Nanobody variants against phosphoenolpyruvate--glycerone phosphotransferase

The target was phosphoenolpyruvate--glycerone phosphotransferase from Bacilli.

Target sequence: MSDLGIVIVSHSKGIASGIGDLLAEVAKDVAITSVGGHEDGGIGTSFDQVQMVVDQNPKSHLLAFFDLGSARMNLEMVADFTDKELSIMQVPIVEGAYTAAALIQAGVDKEAILQQLSELEIKK

Starting nanobody, numbered sequentially along the chain: EVQLVESGGGLVQPGRSLTLSCAASGFTGVFDTVGWYRQAPGKQRELVAAIYDVTAKYADSVKGRFTISRDNAKNSIYLQMNSLRPEDTALYYCAAIDNRVYAGYWGQGTQVTVSS

Here is the predicted structure of the unmutated complex.
Amino acid sequence: MSDLGIVIVSHSKGIASGIGDLLAEVAKDVAITSVGGHEDGGIGTSFDQVQMVVDQNPKSHLLAFFDLGSARMNLEMVADFTDKELSIMQVPIVEGAYTAAALIQAGVDKEAILQQLSELEIKK
Amino acid sequence: EVQLVESGGGLVQPGRSLTLSCAASGFTGVFDTVGWYRQAPGKQRELVAAIYDVTAKYADSVKGRFTISRDNAKNSIYLQMNSLRPEDTALYYCAAIDNRVYAGYWGQGTQVTVSS
């Protein structure tokens, strides 16, 4: 089994859950955890919720996908508190997460997955 | 334009204390998450302390010695550093997240050197 997992962080609960549903359709064996919004139900990101979904993912190497810059910064802060290897992906959140999920499901190795994701890289 | 400017660094002897300050200008409101990072020569930058809402979290290497705080009325973030050790020597940066505009900000850093 691959040691790769996927974390999805969005400012919107609906976006995060929707992307999770999309990925589950094509990647049934991939460990995917997602979070969106503040604890109070509003739009935004929560350091504690990002830390929770990183810690709850059973894999030791996580590819993290995010929608907007403050989610990236929360992921960066969480990466420094976790024992897990967290790779924060500067790619479109839907296309990047889908690509990663499909490749992990297919058993592609980590280096090849990262190389393919690098071709999707955007400034965000 | 939001700008974060750190101050309070300097040369101190082991066992002494310093207070770092970070002043935000060009900002209205309350940052969602604030924190302090440090980078020692030849090492990667590490998160030292962060506040989300009312909860502070600390790197294991500084627990019990460092305290992060904030004053929202002054748009200021503080790091109280007690019982300083040579391994605390680093360039210290403040960081802040504003979820209203989905942006994160960094300061330029203030040097802390702990040496006899």
């Amino acid at each position: 089994m691959s040691d790769l997992g996927i974390v999805i962080v969005s400012h919107s609960k609906g976006i995060a859950s929707g992307i999770g549903d999309l990925l589950a359709e094509v990647a049934k064996d991939v460990a995917i955890t997602s979070v969106g919004g503040h604890e109070d139900g509003g739009i935004g990101t929560s350091f504690d919720q990002v830390q929770m979904v990183v810690d709850q993912n059973p894999k030791s190497h996580l590819l993290a996908f995010f929608d907007l810059g403050s989610a990236r910064m929360n992921l960066e802060m969480v990466a420094d508190f976790t024992d897990k290897e967290l790779s924060i992906m500067q790619v479109p959140i839907v296309e990047g997460a889908y690509t990663a999920a499909a490749l992990i499901q297919a058993g592609v190795d980590k280096e090849a997955i990262l190389q393919q994701l690098s071709e999707l890289e955007i400034k965000k | 334009e939001v700008q974060l400017v750190e101050s309070g660094g300097g040369l101190v002897q082991p066992g002494r204390s310093l207070t770092l300050s970070c002043a935000a200008s060009g900002f209205t409101g309350v940052f969602d998450t604030v924190g302090w990072y440090r980078q020692a020569p030849g090492k990667q930058r590490e998160l030292v302390a962060a506040i989300y809402d009312v909860t502070a979290k600390y790197a294991d290497s500084v627990k019990g010695r460092f305290t992060i705080s904030r004053d929202n009325a002054k748009n200021s973030i503080y790091l109280q550093m007690n019982s300083l050790r040579p391994e605390d020597t680093a360039l210290y940066y403040c960081a802040a997240i504003d979820n209203r505009v989905y942006a994160g900000y960094w300061g330029q850093g203030t040097q802390v050197t702990v040496s006899s």

All structures and binding outcomes here were predicted computationally, and none was measured in an experiment.

The first variant made Y102D in the nanobody's CDR3, where the tyrosine lay against target H11, I43 and L68 and shared a backbone hydrogen bond with S70. The result was a predicted loss, with no reliable binding pose. Removing the ring probably cost packing that aspartate could not replace in this background.

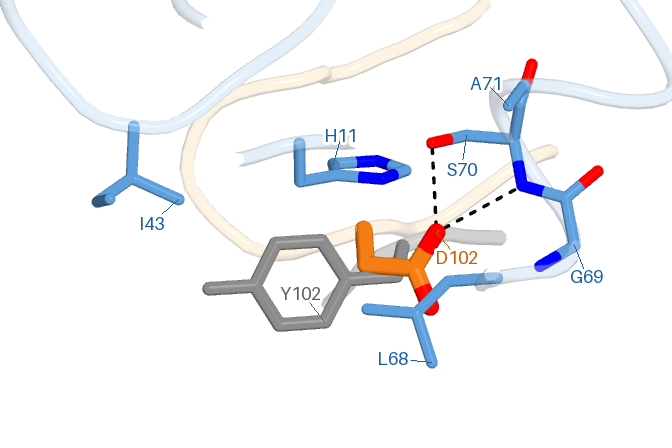
Y102D beside target H11, I43, L68, G69, S70 and A71, with the old side chain gray, the new one orange and target residues blue. In every panel, a dashed line is a polar contact in that particular model; the text counts only contacts that most of the models share.

T33R/A95D changed a CDR1 threonine that rested on target M77 and a CDR3 alanine that grazed M73 and M77. A large predicted loss followed, and the complex could not be modelled with confidence. Charged side chains may suit these nonpolar methionines poorly, though neither mutation was tried alone.

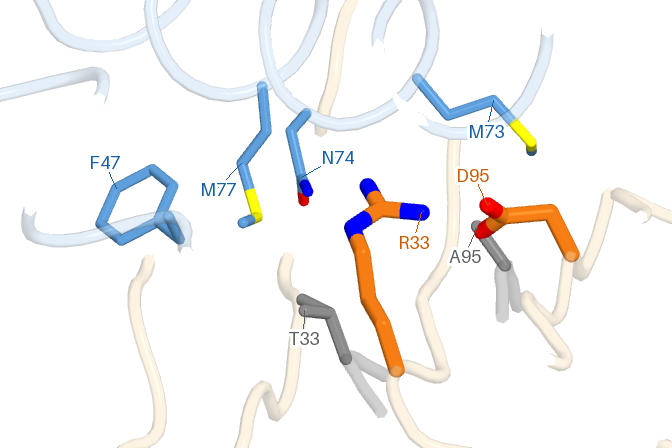
T33R and A95D with target F47, M73, N74 and M77.

A95F/A96Y/G104Y replaced three small CDR3 residues that lightly touched target M73, with A95 also brushing M77. This brought a large predicted loss and no dependable pose. Three aromatic rings may have needed more room than was available.

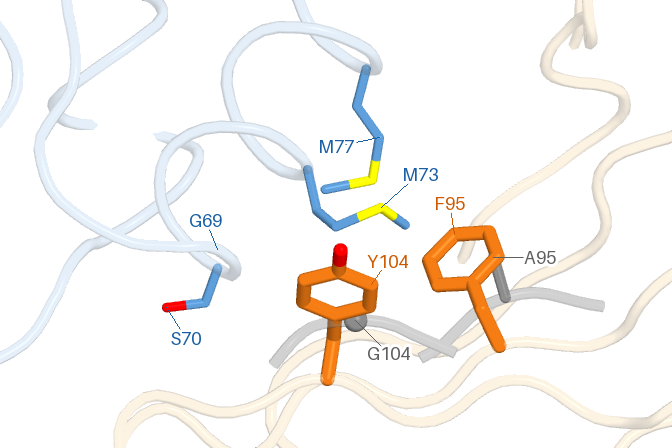
G104Y and A95F with target G69, S70, M73 and M77.

T55I altered a CDR2 threonine that had no lasting contact with the target. The predicted loss was large, and the nanobody's placement became uncertain. The contacts did not explain why.

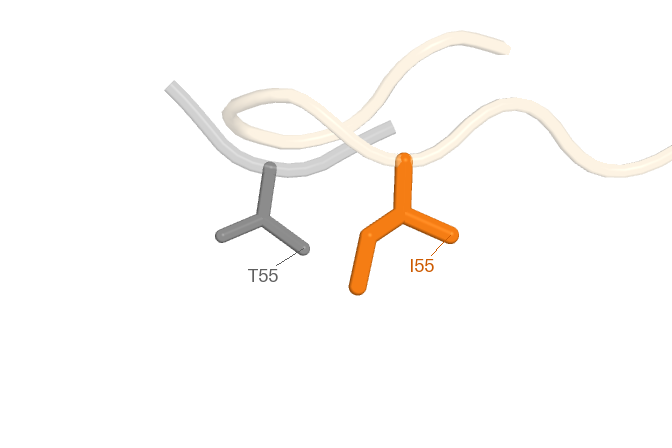
T55I, with no target residue near enough to draw.

Y52G/T55I/Y102D combined two earlier mutations with removal of the CDR2 tyrosine that hydrogen-bonded to target E39 and packed against F47 and D48. It gave a predicted gain and replaced the starting sequence as the working design. Binder I55 now leaned on target D48, the backbones of binder V54 and I55 hydrogen-bonded to that aspartate, and binder A50 met target F47 and F81. Binder D102 contacted target L68 and G69 and hydrogen-bonded to the G69 and S70 backbone and the S70 hydroxyl, a natural setting for a carboxylate at the start of a helix. Binder Y37 lost its packing with target M77.

Since T55I and Y102D had each been a predicted loss alone, the outcome depended on the combination. Glycine at 52 plausibly let CDR2 settle closer to the target, although Y52G was never tried by itself.

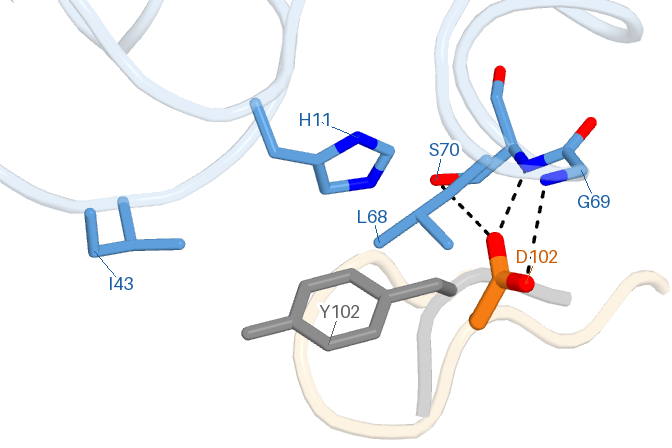
Y102D with target H11, I43, L68, G69 and S70.

In I51P/D53G/A96L, the original I51 and A96 only skimmed target F47 and M73, respectively, while D53 bonded through its backbone to target D48 despite their like charges. The variant showed a large predicted loss and lacked a credible pose. Proline and an additional glycine may have disturbed the shape of CDR2.

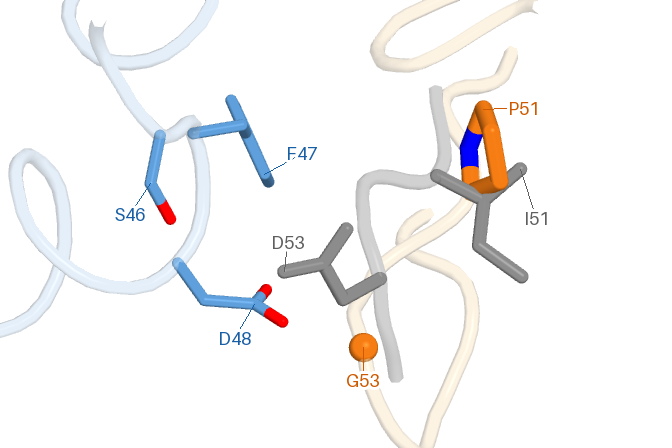
D53G and I51P with target S46, F47 and D48.

A50M/D53N lengthened the alanine lying against target F47 and F81 and neutralized the aspartate beside target D48. It too produced a large predicted loss, leaving no trustworthy complex. Crowding by methionine may have outweighed any relief of charge repulsion, but the two effects could not be separated.

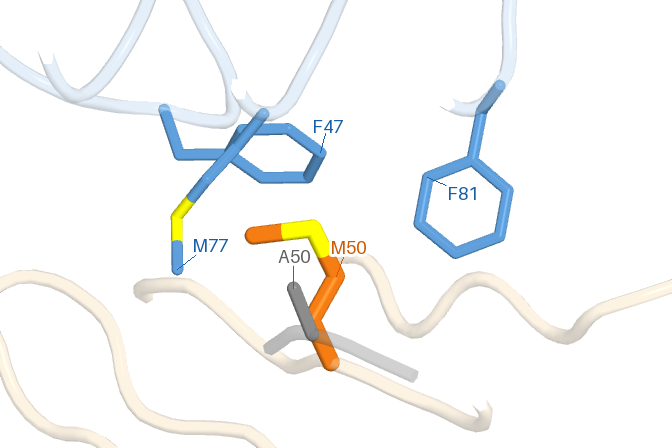
A50M with target F47, M77 and F81.

G52A added a methyl group where glycine had just reached target F47 and D48. That was enough for a large predicted loss and an unresolved pose. This arrangement of CDR2 probably relied on glycine's small size or its freedom to adopt unusual backbone angles.

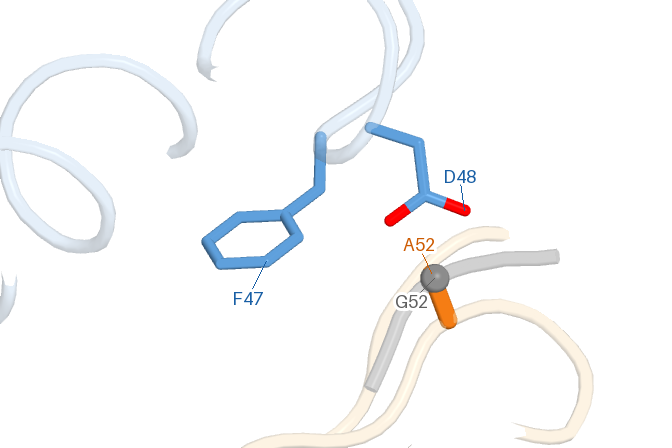
G52A with target F47 and D48.

A96L/I97T changed an alanine at the edge of target M73 and an isoleucine nestled among target S70, M73, N74 and M77. The outcome was a predicted loss. L96 added no contact, T97 retained only M73, and binder N99 lost hydrogen bonds to the target T45 and S70 side chains. The smaller, more polar threonine seemed to cover this helix less well.

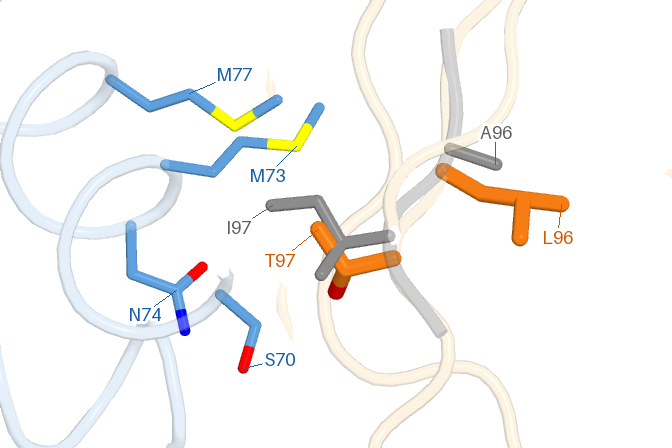
I97T and A96L with target S70, M73, N74 and M77.

I51L/G52N/V54L returned to CDR2, where I51 and G52 brushed target F47, G52 also approached D48, and the V54 backbone bonded to D48. A large loss was predicted, with no convincing pose. This fitted a preference for glycine at 52, though either leucine could have contributed.

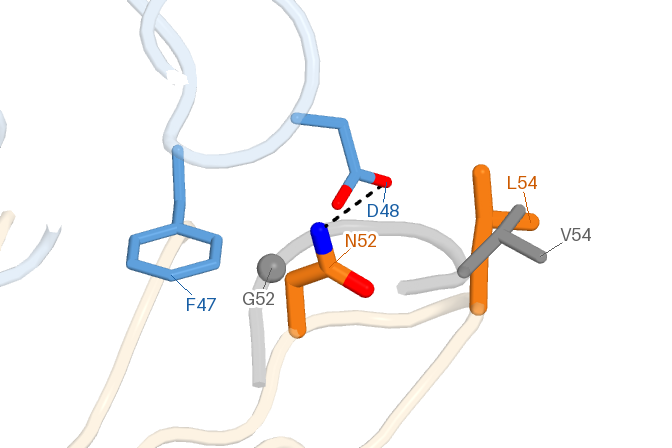
G52N and V54L with target F47 and D48.

N99S shortened a CDR3 asparagine that lay on target G44 and hydrogen-bonded to T45 and S70. A predicted gain carried it into the working design. S99 packed against target G44 and T45, kept the bond to the T45 backbone and used its own backbone to bond to H11. Binder Y37 regained target M77 and binder R100 met target H38, while binder D102 lost its packing with target G69. Serine may have fitted the target loop well enough to offset the side-chain hydrogen bonds it gave up.

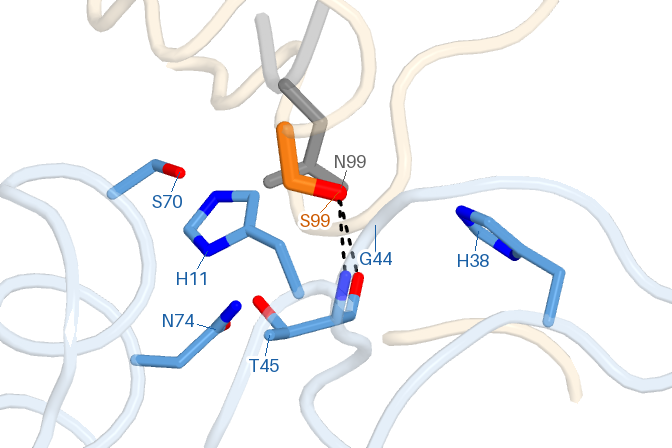
N99S with target H11, H38, G44, T45, S70 and N74.

G52S/V54R/I55T replaced the glycine near target F47 and D48 along with two residues whose backbones bonded to D48. It came out as a predicted loss. The new contacts looked attractive: S52 and T55 hydrogen-bonded to target D48, and R54 formed salt bridges with E39 and D48. However, binder A50 lost its packing with target F47, and the backbone bonds from binder positions 53 to 55 disappeared. The side-chain interactions apparently did not make up for that close backbone fit.

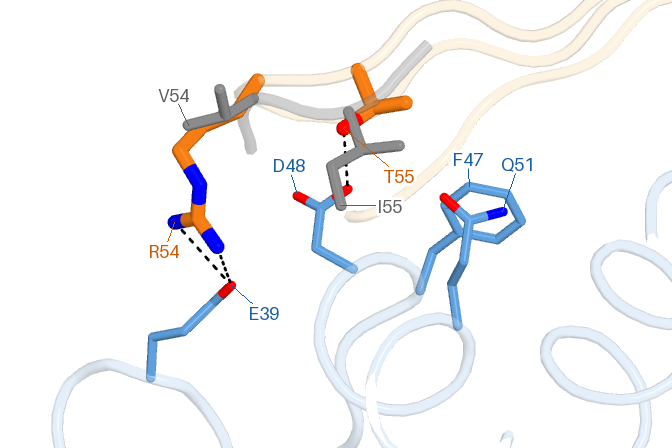
I55T and V54R with target E39, F47, D48 and Q51.

Before T33S/V54N/Y58V, T33 contacted target F47 and M77 and hydrogen-bonded to N74, V54 bonded to target D48, and Y58 grazed target F81. Predicted binding was essentially unchanged, and the mutations were not kept. S33 held the N74 bond and traded its packing for a bond to the F47 backbone, while N54 and V58 repeated their predecessors' contacts. Position 54 probably tolerated the swap because it bonded through its backbone.

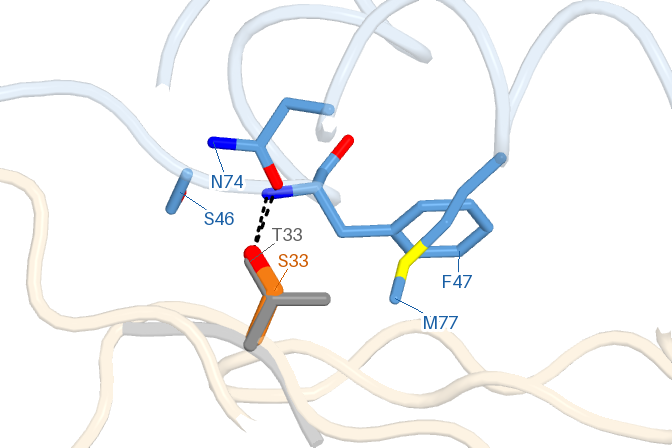
T33S with target S46, F47, N74 and M77.

R100H/G104D changed an arginine that lay against target H38 and formed a salt bridge with D40, plus a glycine that scarcely reached target M73. The pair yielded a predicted gain and joined the working design. H100 only skimmed target I43 and G44, but D104 packed against M73. The backbone of binder A103 gained a hydrogen bond to target S70 as binder S99 lost its bond to target H11. CDR3 may have seated better against the helix, though neither mutation could be credited alone.

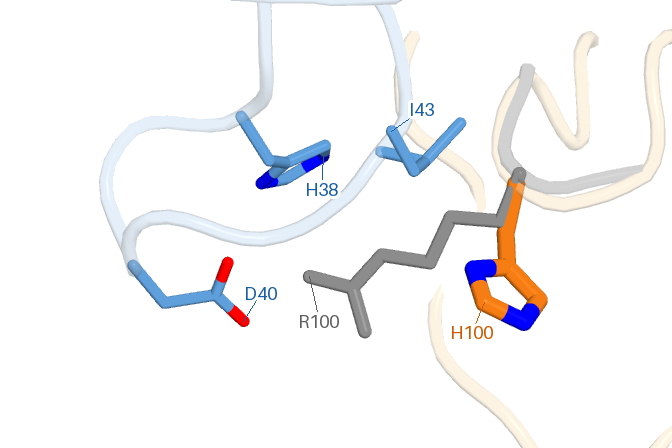
R100H with target H38, D40 and I43.

A59W/H100L/D102L altered two peripheral residues, A59 near target F81 and H100 near target I43 and G44, together with the aspartate bonded to target G69 and S70. Here the predicted loss was large. W59 made only glancing contacts and L100 had no stable partner. L102 packed against target H11 and L68, but the aspartate's hydrogen bonds were gone, as was the bond from binder A103 to target S70. Losing this polar network was the likeliest cause.

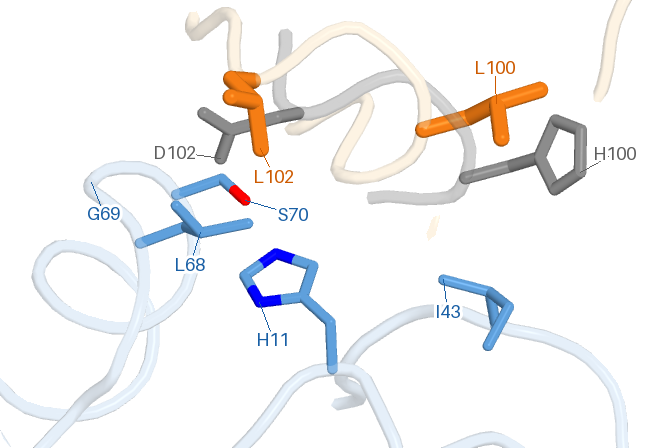
D102L and H100L with target H11, I43, L68, G69 and S70.

D32L/I55Y replaced the CDR1 aspartate hydrogen-bonded to target H38 and the isoleucine resting on target D48. It registered a predicted loss. L32 spread across target H38, G44, T45 and S46, and Y55 preserved the D48 contacts, but binder S99 lost its packing with target T45 and binder A103 its bond to S70. The added bulk may have shifted CDR3.

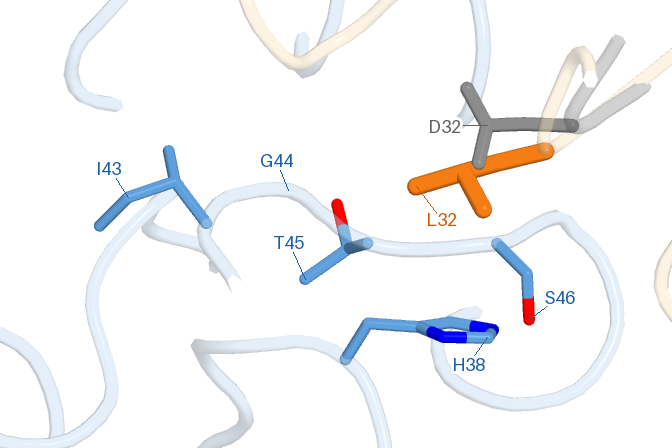
D32L with target H38, I43, G44, T45 and S46.

The best design overall carried Y52G/T55I/N99S/R100H/Y102D/G104D. It showed a large predicted gain over the start and had a confidently modelled interface.

Final sequence: EVQLVESGGGLVQPGRSLTLSCAASGFTGVFDTVGWYRQAPGKQRELVAAIGDVIAKYADSVKGRFTISRDNAKNSIYLQMNSLRPEDTALYYCAAIDSHVDADYWGQGTQVTVSS

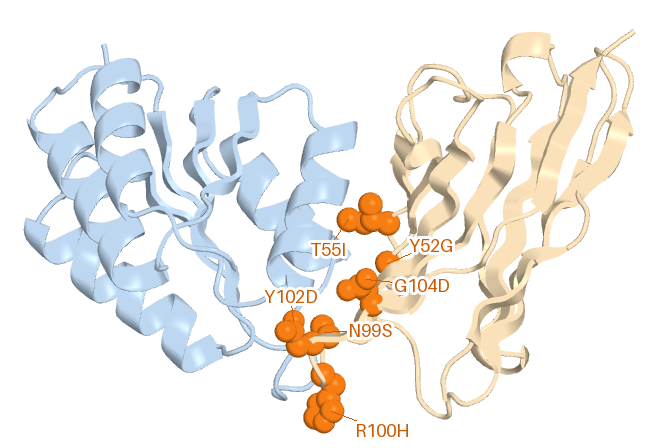
The final complex, with the target pale blue, the binder pale orange and side chains that differ from the start as orange spheres.

The predictions favored largely nonpolar cover for target F47, M73, M77 and F81, supplied by binder T33, Y37, L47, A50, I97, W106 and the long side chain of K57. In CDR2 they favored glycine at 52 paired with isoleucine at 55, with the backbone of positions 53 to 55 bonding to target D48. In CDR3 they favored a small polar serine at 99 against target G44 and T45, the H100 and D104 pair, and, alongside the changed CDR2, aspartate at 102 facing target G69 and S70. In CDR1, the best design kept the aspartate at 32 bonded to target H38.

The predictions argued against giving position 52 a side chain again. With less certainty, because the mutations came in groups, they also disfavored charges at 33 and 95, bulk at 50 or around 95 and 96, a smaller polar residue at 97, and leucine in place of the aspartates at 32 and 102. Additional contacts tended not to improve predicted binding when they came at the expense of existing backbone hydrogen bonds.